Side-chain preferences of a nanobody against a Marinomonas isomerase

The target was 5-carboxymethyl-2-hydroxymuconate isomerase from an unclassified Marinomonas, possibly a single domain of it.

Target sequence: MPHCIIEYASALKGQIEIETLMDKVTEGCLKSALFELKDIKTRAISYDYYQSAGQTDNADFIHIEVKLLAGRNMLQRKLLSKSILDSVLVLPLAKVSVTVEINDLDTECYAKQILN

The site was largely helical, combining acidic E17, E19, D23 and E27 with T20, K24 and hydrophobic residues such as L30, L37, L91 and P92. The binder was a nanobody, numbered sequentially, that approached through CDR2 and CDR3.

Starting sequence: QVQLVESGGGLVQAGGSLRLSCAASGITFSSVSMAWYRQDPGKQRALVARIGRFGAIRYDDSVKGRFTISRDNAKNTVHLQMNSLKPEDTAVYYCNALPSNTYERYWGQGTQVTVSS

Here is the predicted structure of the unmutated complex.
Amino acid sequence: MPHCIIEYASALKGQIEIETLMDKVTEGCLKSALFELKDIKTRAISYDYYQSAGQTDNADFIHIEVKLLAGRNMLQRKLLSKSILDSVLVLPLAKVSVTVEINDLDTECYAKQILN
Amino acid sequence: QVQLVESGGGLVQAGGSLRLSCAASGITFSSVSMAWYRQDPGKQRALVARIGRFGAIRYDDSVKGRFTISRDNAKNTVHLQMNSLKPEDTAVYYCNALPSNTYERYWGQGTQVTVSS
């Protein structure tokens, strides 16, 4: 487990392939050495309406939330966010804010079942 | 040198099926997203289907449910299974590779698909 949830400005659809952005987020998770590939869940949703405090030219964004089970220390979580950010910044992005957020889940409240 | 070689195109009657294949060489296949594009005369190439390094798939709405993209990393190939073909599917189909680290697109020479009514 982690769940990697990507929110992005719909204007970016003309700049990059979203599948490549998802690949870079997954790659960043792998480079952190915290997860197995088979456990990483990545998905994305675009927003048509967004703003940033009167700065329309700098309003474009990519925000990445990583939800994971608790138990990693601060250094591991810092390295995770950095690894994801560095992997995404390889892409030819311009005039976009990229942010990564690491959120622990309550492990005792997490339930999972794979249906075949 | 990166090479993408398409095969499997041809002439088929409406309602029929074709399977396009693309063999890639000179590239680390596991590091690239692969796609099929089509080109109509006088138009820009348009995405038909894309498959990411880790299995994310996108289809153009006009082919969703009829076409299936897949990749075989062991054989360095990407495939497009084209079912329920329509005359509107007639085009030159191109294989595309996009390495995420260079973001430099590579193209095959194209294969003609012709669907007769």

Every structure and binding outcome described here came from computation rather than experiment. Mutations below are the binder's, and the residues they contact are the target's.

The first candidate combined G52P in CDR2 with Y103G in CDR3. G52 had grazed D23, while Y103 had packed against I16, T20, L91 and P92 and hydrogen-bonded to the E17 backbone. For binding, the pair was predicted to be detrimental. The pose shifted, P52 found no steady partner, and G103 only brushed E17 and T20, suggesting that the ring had helped anchor the binder.

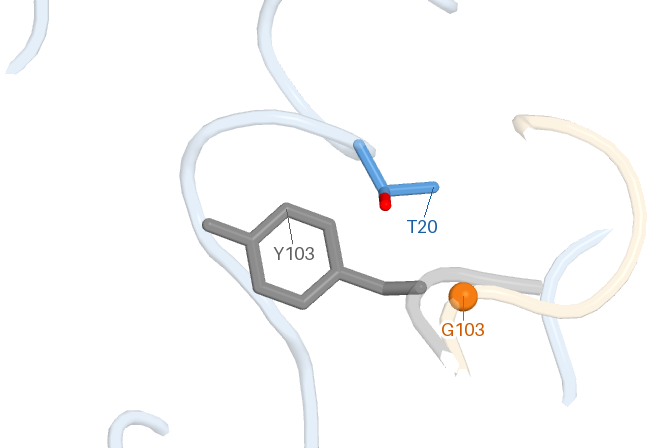
Y103G near target T20, with the old binder laid onto the new pose (old side chain gray, new orange, target blue). These views use one predicted model apiece and draw its polar contacts as dashes; only those that persist from model to model count as bonds in the text.

N101H and Y103F altered CDR3, where N101 had hydrogen-bonded to K24 beside the Y103 contacts. Together they strongly disfavored predicted binding. No reliable pose emerged, so the loss of the amide and that of the hydroxyl could not be weighed separately.

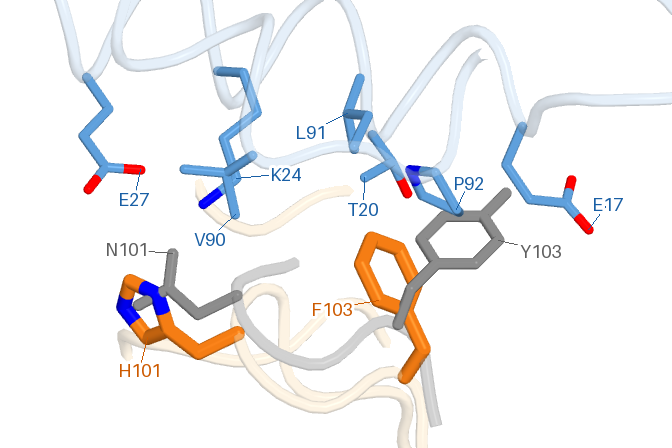
N101H and Y103F with target E17, T20, K24, L91 and P92.

P99D and R105H also lay in CDR3. P99 had no steady contact, whereas R105 packed and formed a salt bridge with E17. This mutant was expected to bind far more avidly and became the running best. Neither new residue touched the target steadily, so the contacts did not explain the gain.

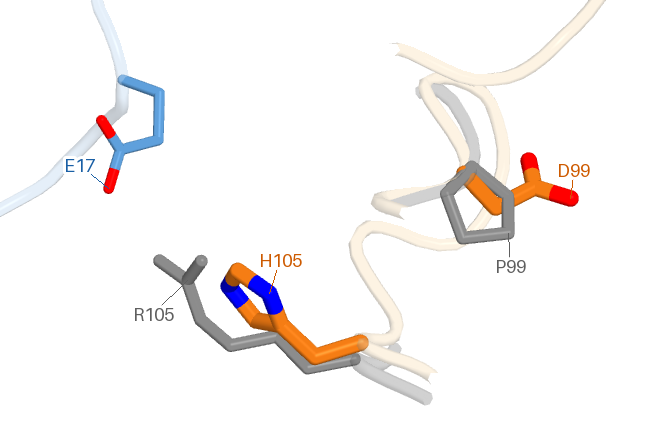
P99D and R105H with target E17.

R53F and Y103H came next. R53, in CDR2, had packed on D23, made a backbone hydrogen bond to it, and bridged to E27 despite lying near the positive K24; Y103 still held its patch. The predicted effect was severely detrimental. F53 kept D23 but lost the bridge, while H103 traded I16, E17 and T20 for V90, retaining L91 and P92. Either change could have been responsible.

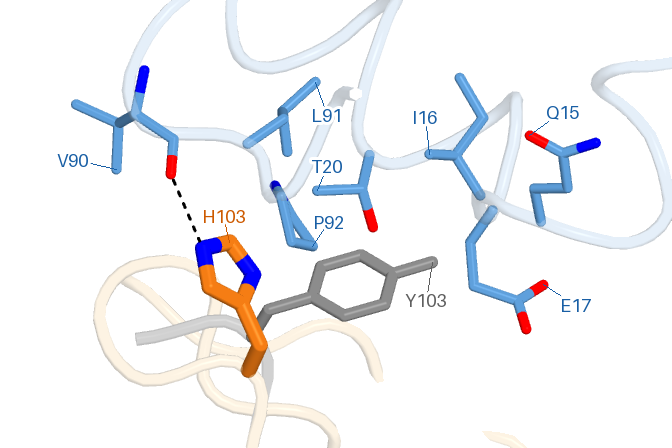
Y103H with target I16, E17, T20, V90, L91 and P92.

S31D changed a CDR1 residue without steady contacts, and R53I replaced the partner of D23 and E27. The combination strongly disfavored modelled binding. D31 remained uninvolved, I53 only skimmed both acids, and binder R50 and R58 lost contacts with E17, suggesting a wider loosening of CDR2.

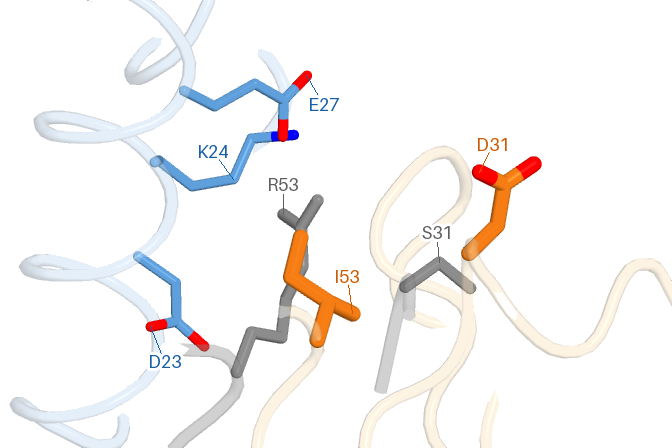
S31D and R53I with target D23, K24 and E27.

G52Y enlarged a glycine that had brushed E19 and D23, while R53K exchanged the arginine facing E27 for another cation. The mutant was expected to bind less avidly than the running best. K53 kept the bridge and Y52 reached E17 and E19, but the R58 bridge to E17 disappeared. The bulky ring may have displaced better interactions.

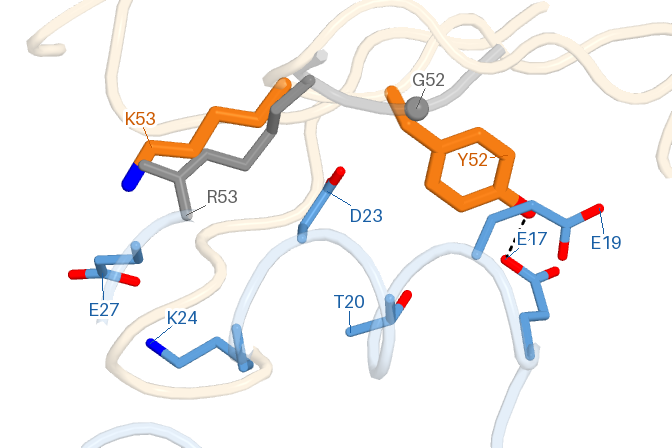
G52Y and R53K with target E17, E19, D23 and E27.

S31L was paired with S100E in CDR3. S31 had no steady partner, and S100 had a backbone hydrogen bond to K24. The pair was computed to be beneficial and was carried forward. L31 stayed clear of the target, whereas E100 kept the K24 bond, hydrogen-bonded to T20 and packed on T20 and D23. Its longer reach plausibly outweighed repulsion from D23.

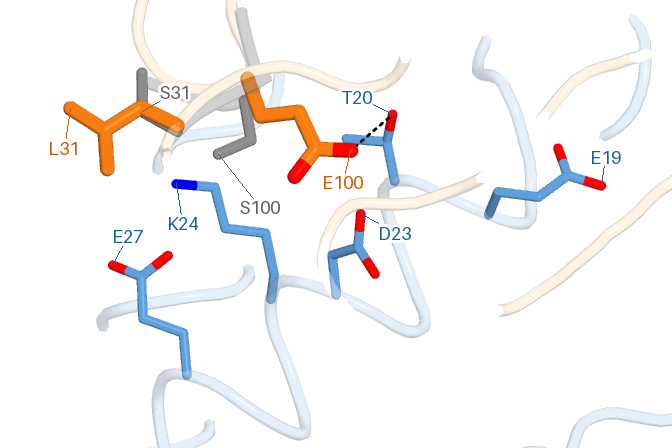
S31L and S100E with target T20, D23 and K24.

R53V replaced the arginine bridging to E27, and H105Y a histidine without steady contacts. Their predicted influence was roughly neutral, and neither was retained. V53 held D23 without the bridge, Y105 hydrogen-bonded to E17, and binder F54 gained packing on E27. Either these gains offset the loss, or the bridge mattered little.

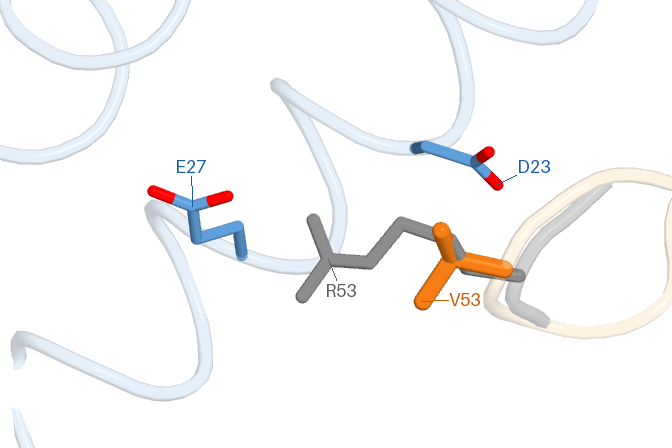
R53V with target D23 and E27.

R53I was then combined with E100S, changing the partners of E27 and T20, both of which also touched D23. This mutant was expected to bind far less avidly. I53 only packed on D23, S100 kept just its K24 backbone bond, and binder R58 and L98 lost contacts with E17. Both loops appeared to have lost support.

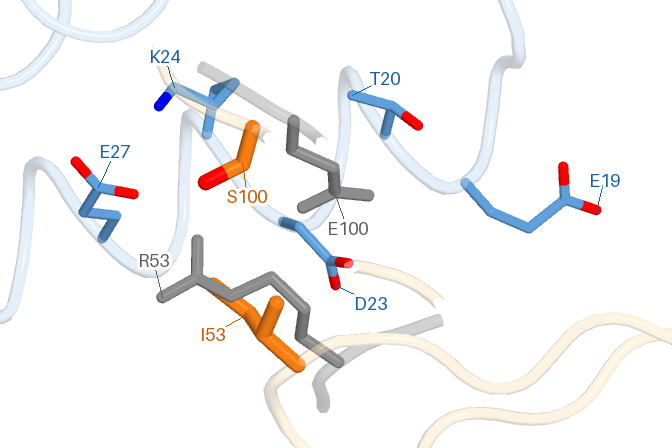
R53I and E100S with target T20, D23, K24 and E27.

R58F replaced a CDR2 arginine bridging to E17 and E19, while E100S again shortened the side chain on T20. In the prediction, this was highly detrimental. The binder had no dependable placement, perhaps because phenylalanine could not complement the acids, although E100S may have contributed.

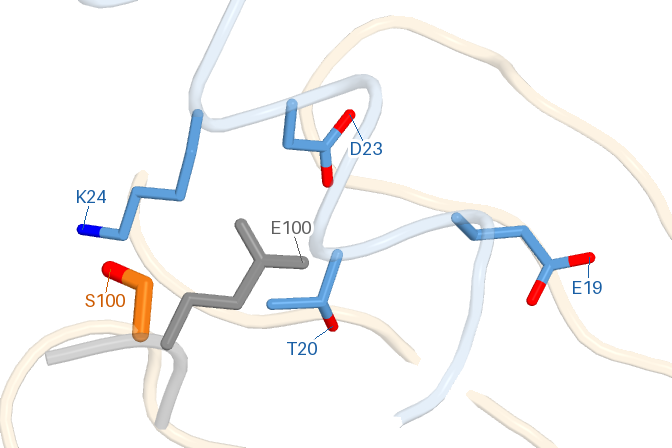
E100S, laid onto the earlier pose, with target E19, T20, D23 and K24.

F54L and Y103R changed two aromatic residues. F54, in CDR2, had packed against D23, T26, L30 and L37, and Y103 against I16, T20, L91 and P92. The pair strongly disfavored predicted binding and gave no trustworthy pose. A smaller side chain on one hydrophobic patch and a charge on the other were both plausible causes.

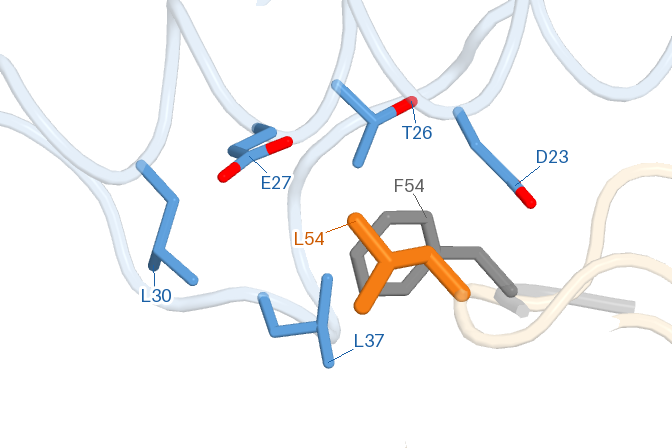
F54L with target D23, T26, E27, L30 and L37.

G52S was tested with H105Y. The glycine had only grazed E19 and D23, and the histidine had no steady partner. The mutant was expected to bind more avidly and became the running best. S52 packed on E19 and hydrogen-bonded to D23, Y105 hydrogen-bonded to E17, and binder R53 no longer lay close to K24. Neutral hydroxyls seemed to suit these carboxylates, though neither mutation was tested alone.

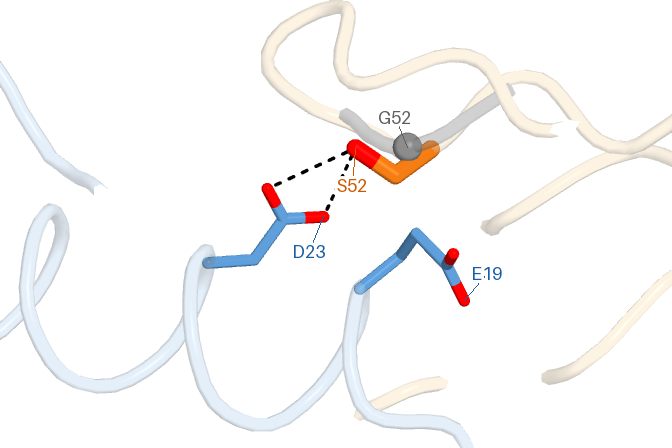
G52S with target E19 and D23.

A56R enlarged a CDR2 alanine resting on E19, and Y105T shortened the tyrosine bonded to E17. Their modelled effect was markedly detrimental. R56 packed on E19 and M22 without forming a salt bridge, and T105 lost contact. Binder L98 left E17, and E100 and Y103 lost interactions with T20, suggesting that CDR3 had been unseated.

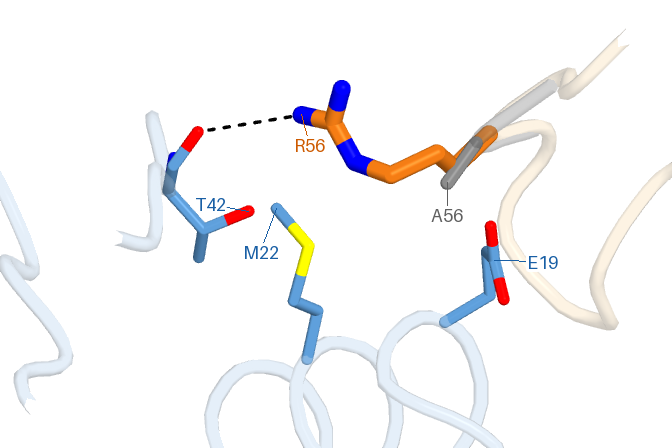
A56R with target E19, M22 and T42.

S33Q lengthened a CDR1 serine that brushed T20, and R50V replaced a CDR2 arginine that packed on and bridged to E17. These changes heavily disfavored computed binding. No convincing pose remained, possibly through lost charge pairing or crowding by glutamine.

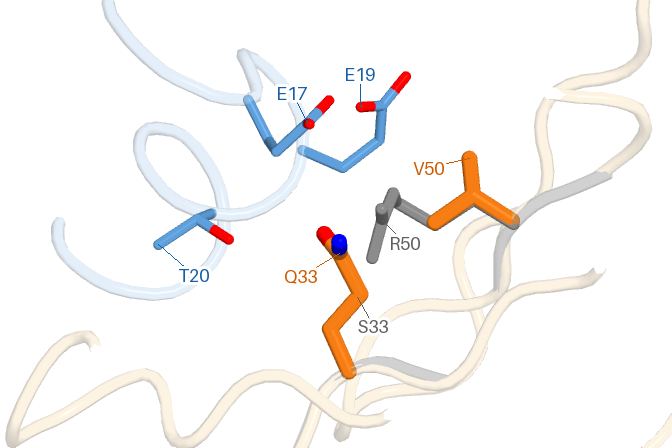
S33Q and R50V, laid onto the earlier pose, with target E17, E19 and T20.

F54L was next joined by R58L. F54 had spanned D23, T26, E27, L30 and L37, and R58 had bridged to E17 and E19. The mutant was expected to bind far less avidly, and its placement was uncertain. Leucine could presumably supply neither the ring's breadth nor the arginine's charge.

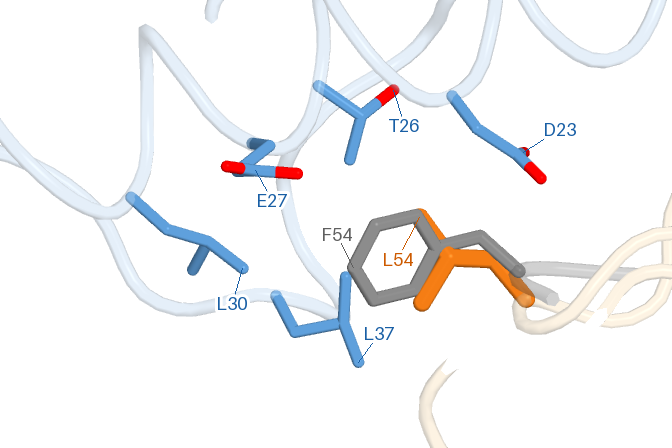
F54L, laid onto the earlier pose, with target D23, T26, E27, L30 and L37.

E100S and Y105D changed the residues hydrogen-bonded to T20 and E17, respectively. The predicted result was strongly detrimental. S100 retained only the K24 backbone bond, D105 made no steady contact, and binder Y103 lost T20 while R58 lost its E17 bridge. Shorter reach, and an acid near E17, probably weakened the fit.

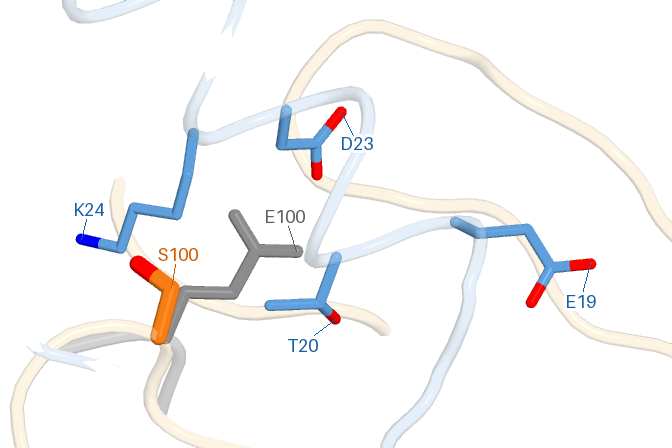
E100S with target E19, T20, D23 and K24.

The best design overall carried S31L, G52S, P99D, S100E and R105Y, the last by way of histidine. It had a confidently modelled interface and was predicted to bind far better than the start.

Final sequence: QVQLVESGGGLVQAGGSLRLSCAASGITFSLVSMAWYRQDPGKQRALVARISRFGAIRYDDSVKGRFTISRDNAKNTVHLQMNSLKPEDTAVYYCNALDENTYEYYWGQGTQVTVSS

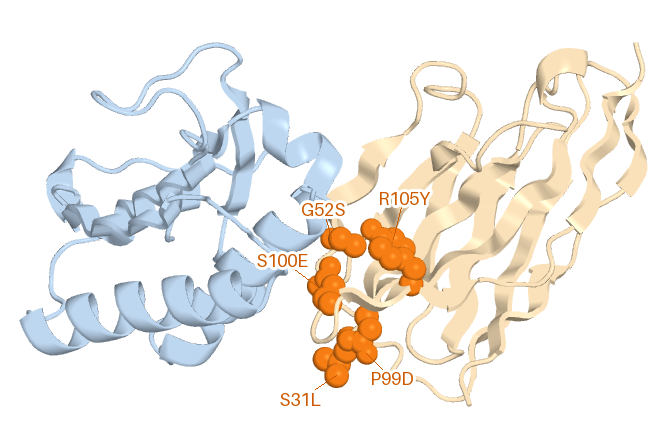
The final complex, with the target pale blue, the binder pale orange and side chains differing from the start as orange spheres.

The predictions favored a binder that met target E17 and E19 with arginines, R50 for the former and R58 for both, and covered the hydrophobic patches with F54 (L30, L37) and Y103 (I16, L91, P92). Around these, they favored a small hydroxyl at 52 for D23, alanine at 56, glutamate at 100 reaching T20, asparagine at 101 for K24, and tyrosine at 105 for E17. R53 suited E27, although valine was tolerated alongside Y105, and a positive charge at 105 was dispensable. L31 and D99 came with improvements but had no evident interface role. The predictions argued against replacing F54 or Y103, removing the charge at 50 or 58, adding bulk at 52 or 56, and placing short side chains at 100 or 105. Because mutations always came in pairs, each single-position preference remained an inference.